# A nanobody against an adenylyltransferase: reading the interface one mutation at a time

The target is glutamate-ammonia-ligase adenylyltransferase from Pseudomonadota, possibly only one domain of it. The enzyme helps regulate nitrogen assimilation by modifying glutamine synthetase. The binder is a 116-residue nanobody, numbered sequentially along the chain.

Target sequence: MIAHPEWLTELESQPPQADEWQHYAAWLQEALCNVSDEAGLMRELRLFRRRIMVRIAWAQTLALVTEESILQQLSYLAETLIVAARDWLYDACCREWERRAMRRAKRNRC

Starting binder: EVQLVESGGGLVQAGGSLRLFCAASGFTVSDAMMAWLRQAPGKRREWVALITKNGSTIYADSVKDRFTISRDNAKNTVSLQMNSLKPEDTAIYFCARHSRMLYDLWGQGTQVTVSS

The predicted pose of the binder on its target:
């Protein structure tokens, strides 16, 4: 059973292009915009990685891109995932500190 | 009645410039990633430029430094400024909305012809 049969339809109708790695950050940012906890972050990162790996495998199998492009895409994918996780966790840490500061300010007023 | 309508295409001599416009209705352009794509005779449709929700832009290598995508949130339009046009830029140009790694809404396209 295919877990994501819609990905095959997408690949047939809109096949990968050699320079689509330039979209990875924007695509991942869109996927993460409504994620509110670390479990959701890890789930979305794993899903994104898998979806891009399927696109890369499709492009490689159909010879749509060069071997050099495949290596570049894998490198950009890894970088994109690491940067997104770092940035999300940093923002989550900042939100926690803001909540603590707000609670302390509220208690001091009372 | 979500739709995209392109305009501004035409015939231009090599080295010339054109500006394409894409008017959106039924949604706000700043809430989505928007793109221009093109399809030359006998070729697959290819992306040309993308503008993200926060305004960052990405260009195909073949048009980098010659084309500029921009967005006018007040008019709910996306535009493509095309400079230093070449005969190989001849194509039907499409405006599209991009979501979840797919183009899920297309305009009808506008023809750009660059003569030598």
């Amino acid at each position: 059973m295919i877990a994501h049969p819609e990905w095959l339809t997408e690949l047939e109708s809109q096949p990968p292009q050699a320079d689509e790695w330039q979209h990875y950050a924007a695509w991942l940012q869109e996927a993460l915009c409504n994620v509110s906890d670390e479990a959701g972050l890890m789930r979305e990162l794993r899903l994104f990685r898998r979806r891009i790996m399927v696109r890369i495998a499709w492009a490689q199998t159909l010879a749509l891109v060069t071997e050099e492009s495949i290596l570049q895409q894998l490198s950009y994918l890894a970088e994109t995932l690491i940067v997104a996780a770092r940035d999300w966790l940093y923002d989550a840490c900042c939100r926690e500190w803001e909540r603590r500061a707000m609670r302390r300010a509220k208690r001091n007023r009372c | 009645e979500v739709q995209l309508v392109e305009s501004g295409g035409g015939l231009v001599q090599a080295g010339g410039s054109l500006r394409l416009f894409c008017a959106a209705s039924g949604f706000t352009v700043s809430d989505a990633m928007m793109a221009w794509l093109r399809q030359a005779p006998g070729k697959r449709r290819e992306w040309v430029a993308l503008i993200t929700k926060n305004g960052s832009t990405i260009y195909a290598d073949s048009v980098k430094d010659r084309f500029t995508i921009s967005r006018d949130n007040a008019k709910n339009t996306v535009s493509l400024q095309m400079n230093s046009l070449k005969p190989e830029d001849t194509a039907i140009y499409f405006c599209a909305r991009h979501s979840r790694m797919l183009y899920d809404l297309w305009g009808q396209g506008t023809q750009v012809t660059v003569s030598s």

Nothing here has been tested at the bench: the structures are modelled, and every effect on binding is a model's prediction.

## The site

The binder sits across target helices and a neighbouring loop. The surface is mixed: Trp27 and Ile52 offer nonpolar area, while Glu10, Asp19, Glu30, Arg51 and Arg55 bring charge, and Gln14, Gln17, Gln22 and His23 are polar.

In the starting model, the binder's CDR3 does much of the work. His98 hydrogen-bonds to target Trp27, the backbone of Arg100 bonds to Glu30 and Arg51, Met101 lies against Trp27, Arg51, Ile52 and Arg55, and Tyr103 meets Gln14. From CDR2, Leu50 and Ile58 cover His23. Framework Trp47 bonds to Gln17 and Asp19, and framework Asp61 sits uncomfortably near Asp19, since both are acidic.

## K53I, H98S and S99R

Lys53 in CDR2 and Ser99 in CDR3 only graze target Glu30, while His98 bonds to and stacks against Trp27. The triple mutation yields a binder that is predicted to grip the target more firmly than the parent, and it becomes the new parent. Ser98 and Arg99 make only light contact, Ile53 has no steady partner, and Asp61 is no longer close to Asp19. Arg99 may help by placing positive charge near Glu30, but the contacts don't separate the three mutations.

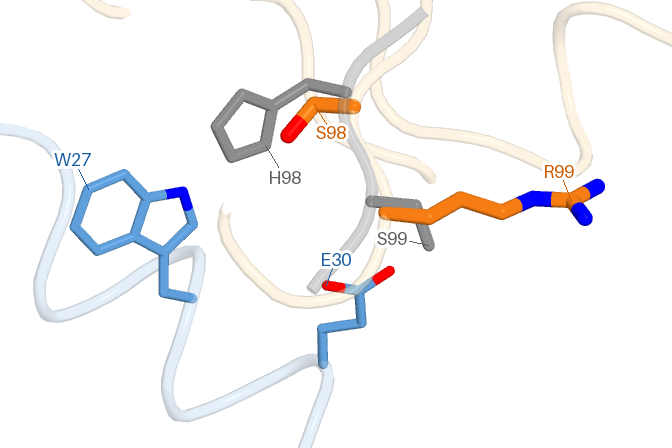
H98S and S99R near target Trp27 and Glu30, with the old side chains gray, the new ones orange and the target's residues blue. In every panel, a dashed line is a polar contact in that particular model; some don't hold up in repeat predictions, and the text doesn't count them.

## T52A and R100H

Thr52 in CDR2 lightly touches target Ala26; Arg100 in CDR3 uses its backbone to bond to Glu30 and Arg51. Here is the call for T52A with R100H: predicted binding is up, and this candidate is the next parent. Ala52 now rests against Ala26, His100 keeps both backbone bonds, and Ile53 settles on Glu30. A small nonpolar residue probably suits Ala26, though the gain belongs to the pair.

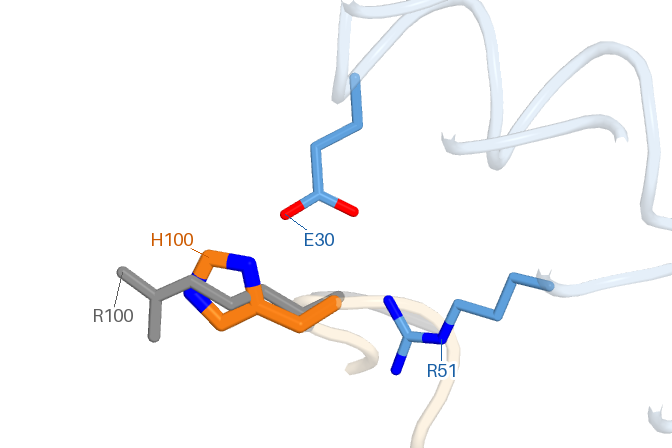
R100H beside target Glu30 and Arg51.

## M101E and Y103N

In the parent, Met101 covers target Trp27, Phe48, Arg51 and Ile52. Tyr103 bonds to Gln14 through its backbone and to His23 through its side chain. With M101E and Y103N in place, the binder is predicted to underperform the parent by a wide margin, so the parent stays. The model can't place either new residue reliably. Charged Glu101 is probably a poor match for the nonpolar surface, but the pair leaves the blame undivided.

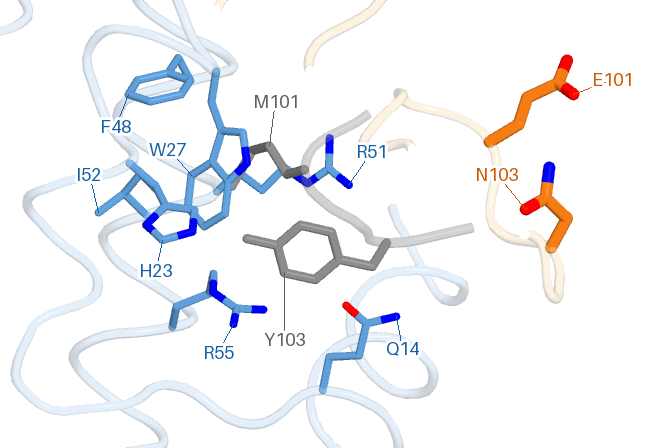
M101E and Y103N, laid onto the earlier design's pose, with target Gln14, His23, Trp27, Phe48, Arg51, Ile52 and Arg55.

## M33I, I58H and S98F

Met33 in CDR1 lies against target His23, Ala26 and Trp27, Ile58 covers Gln22, and Ser98 lightly touches Trp27 and Glu30. Introducing the three mutations into the binder is predicted to decrease its affinity for the target sharply; the parent is kept. No new contact can be read with confidence. Phe98 is much bulkier than Ser98 and may crowd the site, but no single change can be singled out.

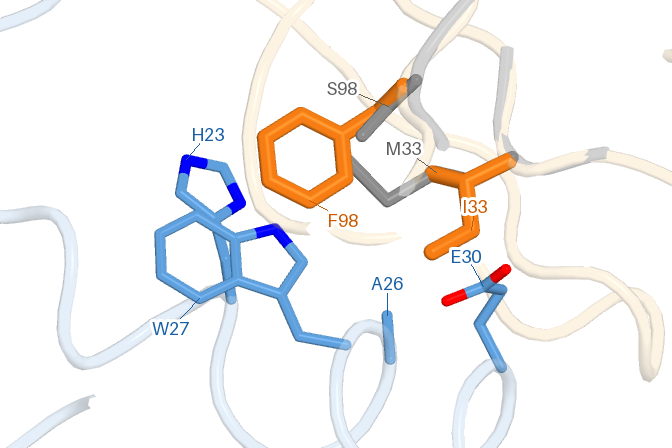
M33I and S98F near target His23, Ala26, Trp27 and Glu30.

## I53Q and Y103Q

Ile53 bonds to target Gln29 through its backbone and lies against Glu30; Tyr103 holds Gln14 and His23. After I53Q and Y103Q, the predicted affinity for the target is much lower, and the parent remains. The interface is not modelled confidently. Both mutations trade nonpolar or aromatic surface for a polar amide, a likely cost, though their shares are unknown.

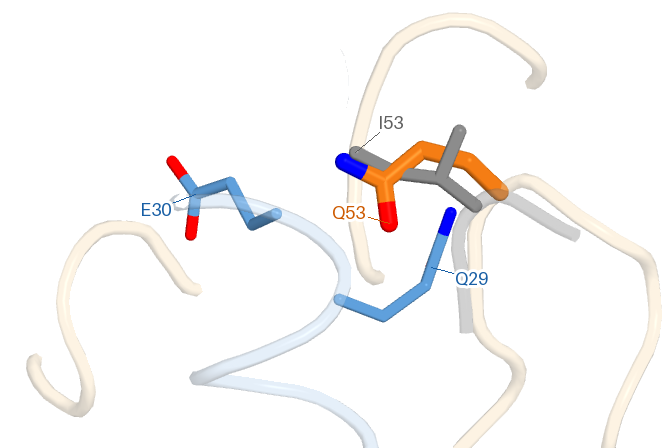
I53Q, laid onto the earlier design's pose, with target Gln29 and Glu30.

## R99H

Arg99 makes only slight contact with target Glu30. With R99H, the binder likely ranks far below the parent, by the model's estimate, and is not carried forward. His99 does gain a hydrogen bond to Glu30, yet Met33 leaves His23, Trp47 loses its bond to Asp19, and Ala52 comes away from Ala26. One new bond probably doesn't repay those losses.

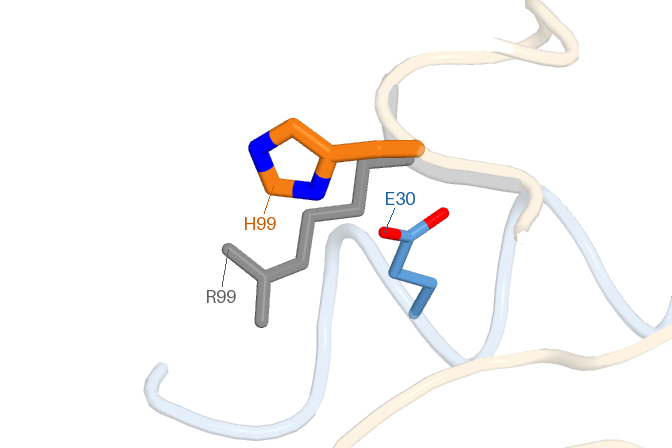
R99H beside target Glu30.

## Y103L

This mutation tests Tyr103 alone, with its backbone bond to target Gln14 and its side-chain bond to His23. Y103L yields a binder that is predicted to grip the target far less firmly than the parent, which stays in place. Leu103 has no dependable modelled contacts. Its side chain can't hydrogen-bond to His23, which probably explains part of the loss.

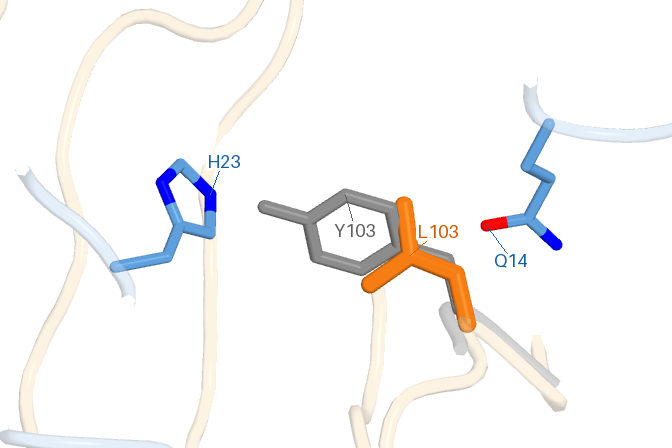
Y103L, laid onto the earlier design's pose, with target Gln14 and His23.

## I53S and S98K

Ile53 bonds to target Gln29 through its backbone and covers Glu30, while Ser98 lightly meets Trp27 and Glu30. Here is the call for I53S with S98K: predicted binding is down, and steeply, so the parent holds. Neither replacement is placed with confidence. Ser53 offers less nonpolar surface than Ile53, a plausible weakness, but Lys98 may matter as much.

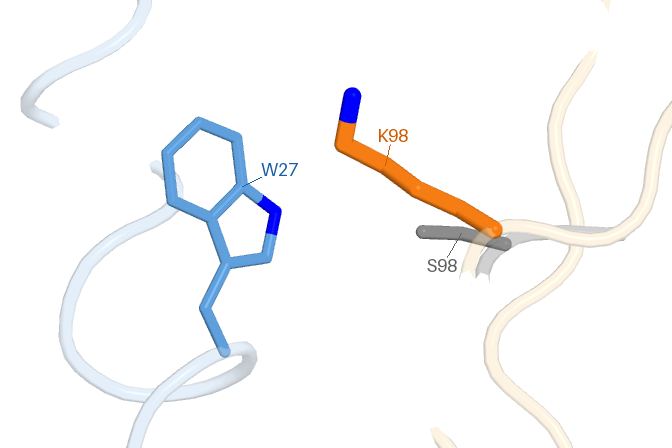
S98K beside target Trp27.

## Y103F

Phe103 keeps the aromatic ring of Tyr103 but drops the hydroxyl, at the position that bonds to target Gln14 and His23. With Y103F in place, the binder is predicted to underperform the parent, plainly but less severely than with Y103L; the parent stays. The backbone bond to Gln14 survives, the bond to His23 goes, and Met33 also leaves His23. The missing hydroxyl is the likely cause.

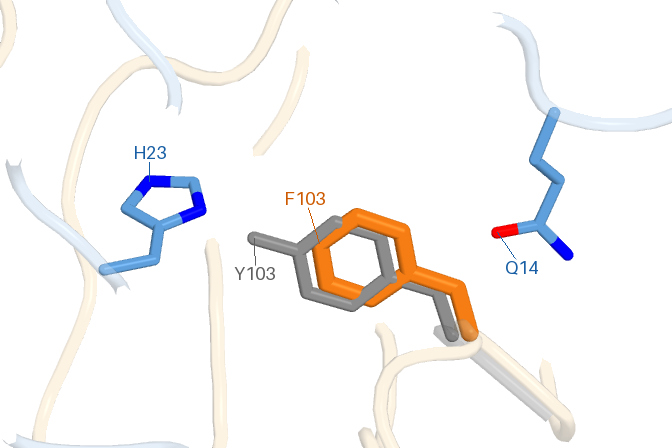
Y103F near target Gln14 and His23.

## L50P, A52V and I53D

These three CDR2 residues line up along the target: Leu50 on His23, Ala52 on Ala26, and Ile53 on Glu30 with a backbone bond to Gln29. Introducing the trio into the binder is predicted to decrease its affinity for the target greatly, and the parent is retained. None of the new contacts is modelled reliably. Asp53 would put negative charge near Glu30, a likely problem, but the other two mutations may contribute.

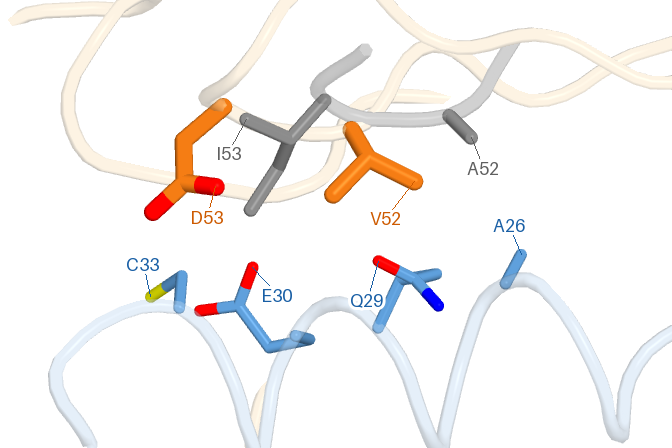
A52V and I53D near target Ala26, Gln29, Glu30 and Cys33.

## A52Y, N54D and I58K

Ala52 rests on target Ala26, Asn54 contacts Gln29 and bonds to it through its backbone, and Ile58 covers Gln22. After these mutations, the predicted affinity for the target is much lower; the parent is unchanged. The model commits to no placement for the new residues. Tyr52 is far larger than Ala52 and may not fit, though the trial can't isolate it.

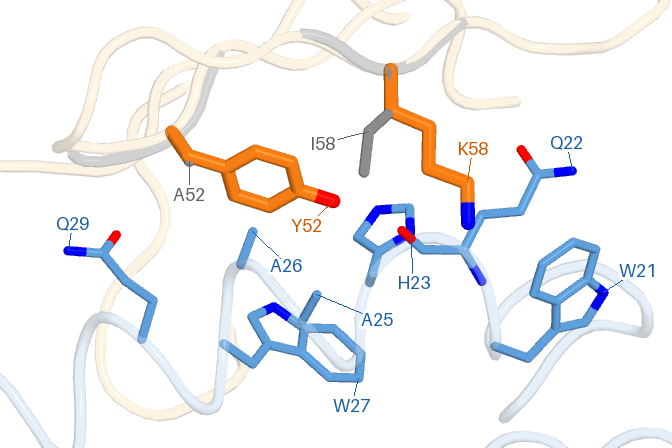
A52Y and I58K, laid onto the earlier design's pose, with target Trp21, Gln22, His23, Ala25, Ala26, Trp27 and Gln29.

## S98Q, R99Y and Y103L

Ser98 and Arg99 touch the target lightly, at Trp27 and Glu30 for the first and Glu30 for the second; Tyr103 holds Gln14 and His23. With the three mutations, the binder likely ranks far below the parent, as modelled, and the parent carries on. No new contact is dependable. Y103L alone is already predicted to be very costly, so this result says little about Gln98 or Tyr99.

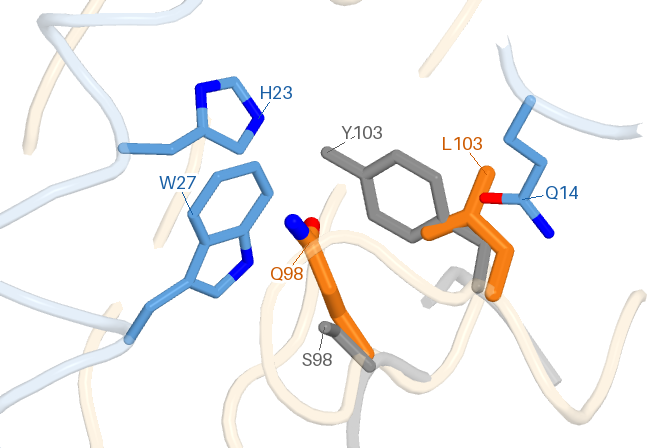
Y103L and S98Q, laid onto the earlier design's pose, with target Gln14, His23 and Trp27.

## M33L

Met33 lies against target His23, Ala26 and Trp27. M33L yields a binder that is predicted to grip the target about as firmly as the parent, which is kept. Leu33 still covers Ala26 and Trp27, and exchanges His23 for Glu30. Both side chains are nonpolar and similar in size, which probably makes them interchangeable here.

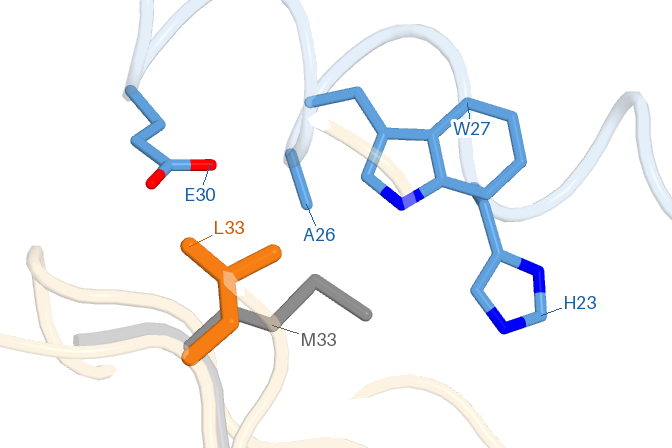
M33L near target His23, Ala26, Trp27 and Glu30.

## Y59W, S98I and Y103V

Tyr59 grazes target Gln22, Ser98 lightly touches Trp27 and Glu30, and Tyr103 bonds to Gln14 and His23. Here is the call for this trio: predicted binding is down by a large margin, and the parent stands. The new residues have no trustworthy placement. Val103 can't supply a side-chain hydrogen bond to His23, a likely part of the loss, while Trp59 and Ile98 remain unjudged.

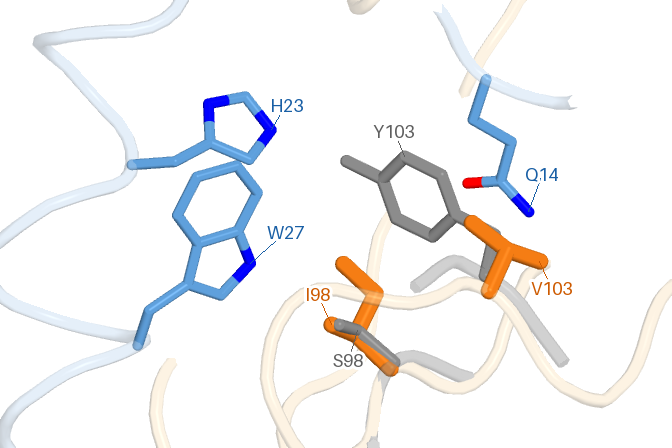
Y103V and S98I, laid onto the earlier design's pose, with target Gln14, His23 and Trp27.

## M101F

Met101 covers target Trp27, Phe48, Arg51 and Ile52, and here it changes alone. With M101F in place, the binder is predicted to underperform the parent heavily, so the parent stays. No contact of Phe101 is modelled with confidence. Phe is nonpolar too, so greasiness alone isn't enough; its rigid ring probably fits less well than the flexible Met chain.

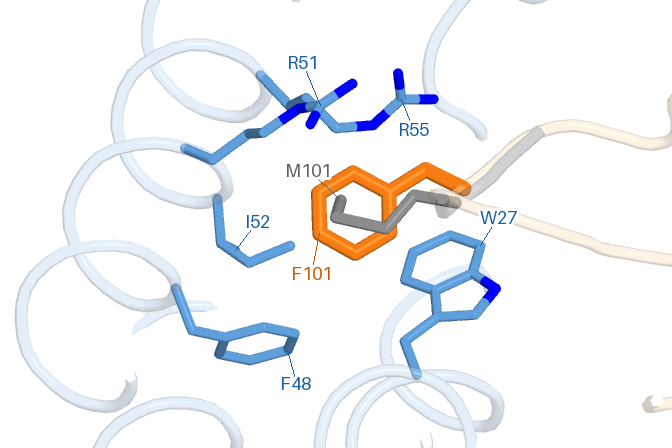
M101F near target Trp27, Phe48, Arg51, Ile52 and Arg55.

## I58E

Ile58 lies against target Gln22, a polar partner. Introducing I58E into the binder is predicted to increase its affinity for the target, and this candidate becomes the parent. Glu58 only brushes Gln22 and Tyr76, but neighbouring Tyr59 gains a backbone bond to Gln22. Met33 leaves His23, and Trp47 loses its bond to Asp19. A polar side chain may suit this polar edge, though the contacts don't fully explain the gain.

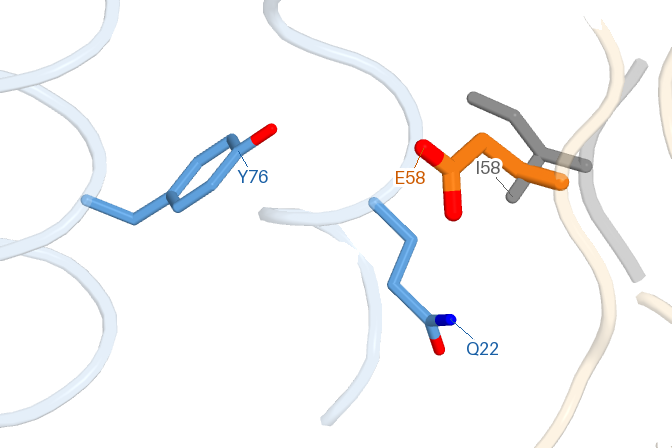
I58E near target Gln22 and Tyr76.

## A52L

Ala52 sits against target Ala26. After A52L, the predicted affinity for the target is much lower, and the parent is kept. Leu52 has no confidently modelled contact. It is nonpolar like Ala52 but larger, so size is the likely fault.

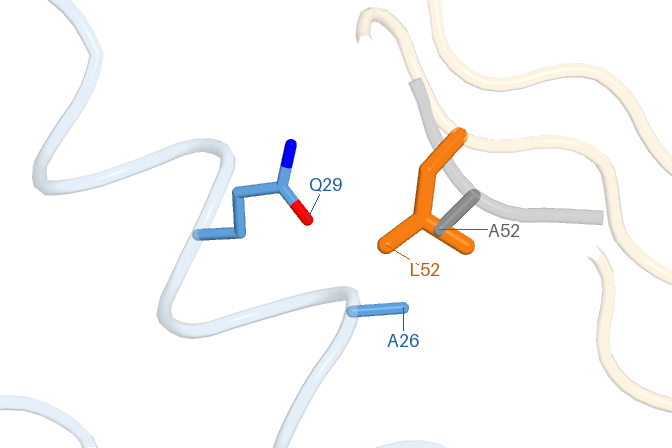
A52L near target Ala26 and Gln29.

## L50D, N54P and Y103F

Leu50 covers target His23, Asn54 contacts Gln29 and bonds to it through its backbone, and Tyr103 holds Gln14 and His23. With the three mutations, the binder likely ranks far below the parent, on the model's prediction, and the parent remains. Asp50 bonds to His23, and Ser56 gains a bond to Gln29. Against that, the backbone bonds from residue 54 to Gln29 and from Tyr59 to Gln22 disappear, as does Tyr103's bond to His23. The lost bonds probably outweigh the new ones, but the shares can't be separated.

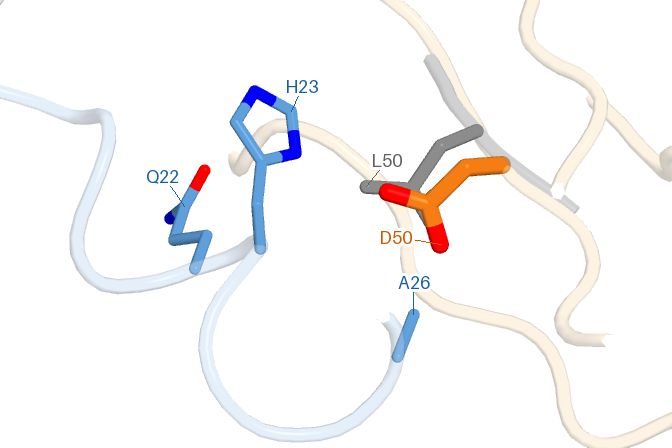
L50D near target Gln22, His23 and Ala26.

## The best design

The overall best is the candidate that added I58E. It carries K53I, H98S, S99R, T52A, R100H and I58E, and is predicted to bind far better than the starting design.

Final binder: EVQLVESGGGLVQAGGSLRLFCAASGFTVSDAMMAWLRQAPGKRREWVALIAINGSTEYADSVKDRFTISRDNAKNTVSLQMNSLKPEDTAIYFCARSRHMLYDLWGQGTQVTVSS

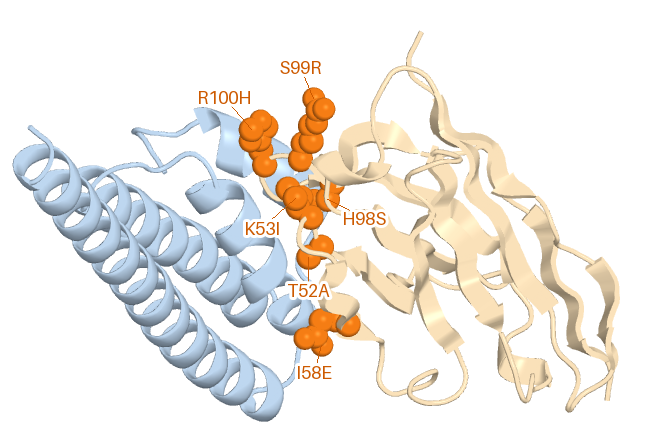
The whole final complex, with the target pale blue, the binder pale orange and the side chains that differ from the start shown as orange spheres.

## What this target wants from a binder

The predictions favor a flexible, nonpolar Met at 101, set against target Trp27, Phe48, Arg51 and Ile52. Phe fails there alone, and Glu fails in a pair. They also favor Tyr at 103, where both the ring and the hydroxyl seem to count: Phe is worse, Leu much worse, and Asn, Gln and Val appear only in failed combinations.

Position 52 calls for something small beside Ala26. Leu alone is too much, and the combinations with Val or Tyr also fail. Position 33 accepts Met or Leu. Arg is preferred to His at 99, even though His bonds to Glu30. At 58, beside Gln22, Glu is favored over Ile; His and Lys were tried only in company.

Other lessons are softer. Ile53, Leu50, Asn54 and Ser98 all belong to the best design, but their replacements were never tested alone. At 100, the backbone makes the bonds to Glu30 and Arg51, so the benefit of His over Arg is unproven.

The predictions advise against bulk at 52, against charge or a rigid ring at 101, and against trading away established contacts for a single new hydrogen bond.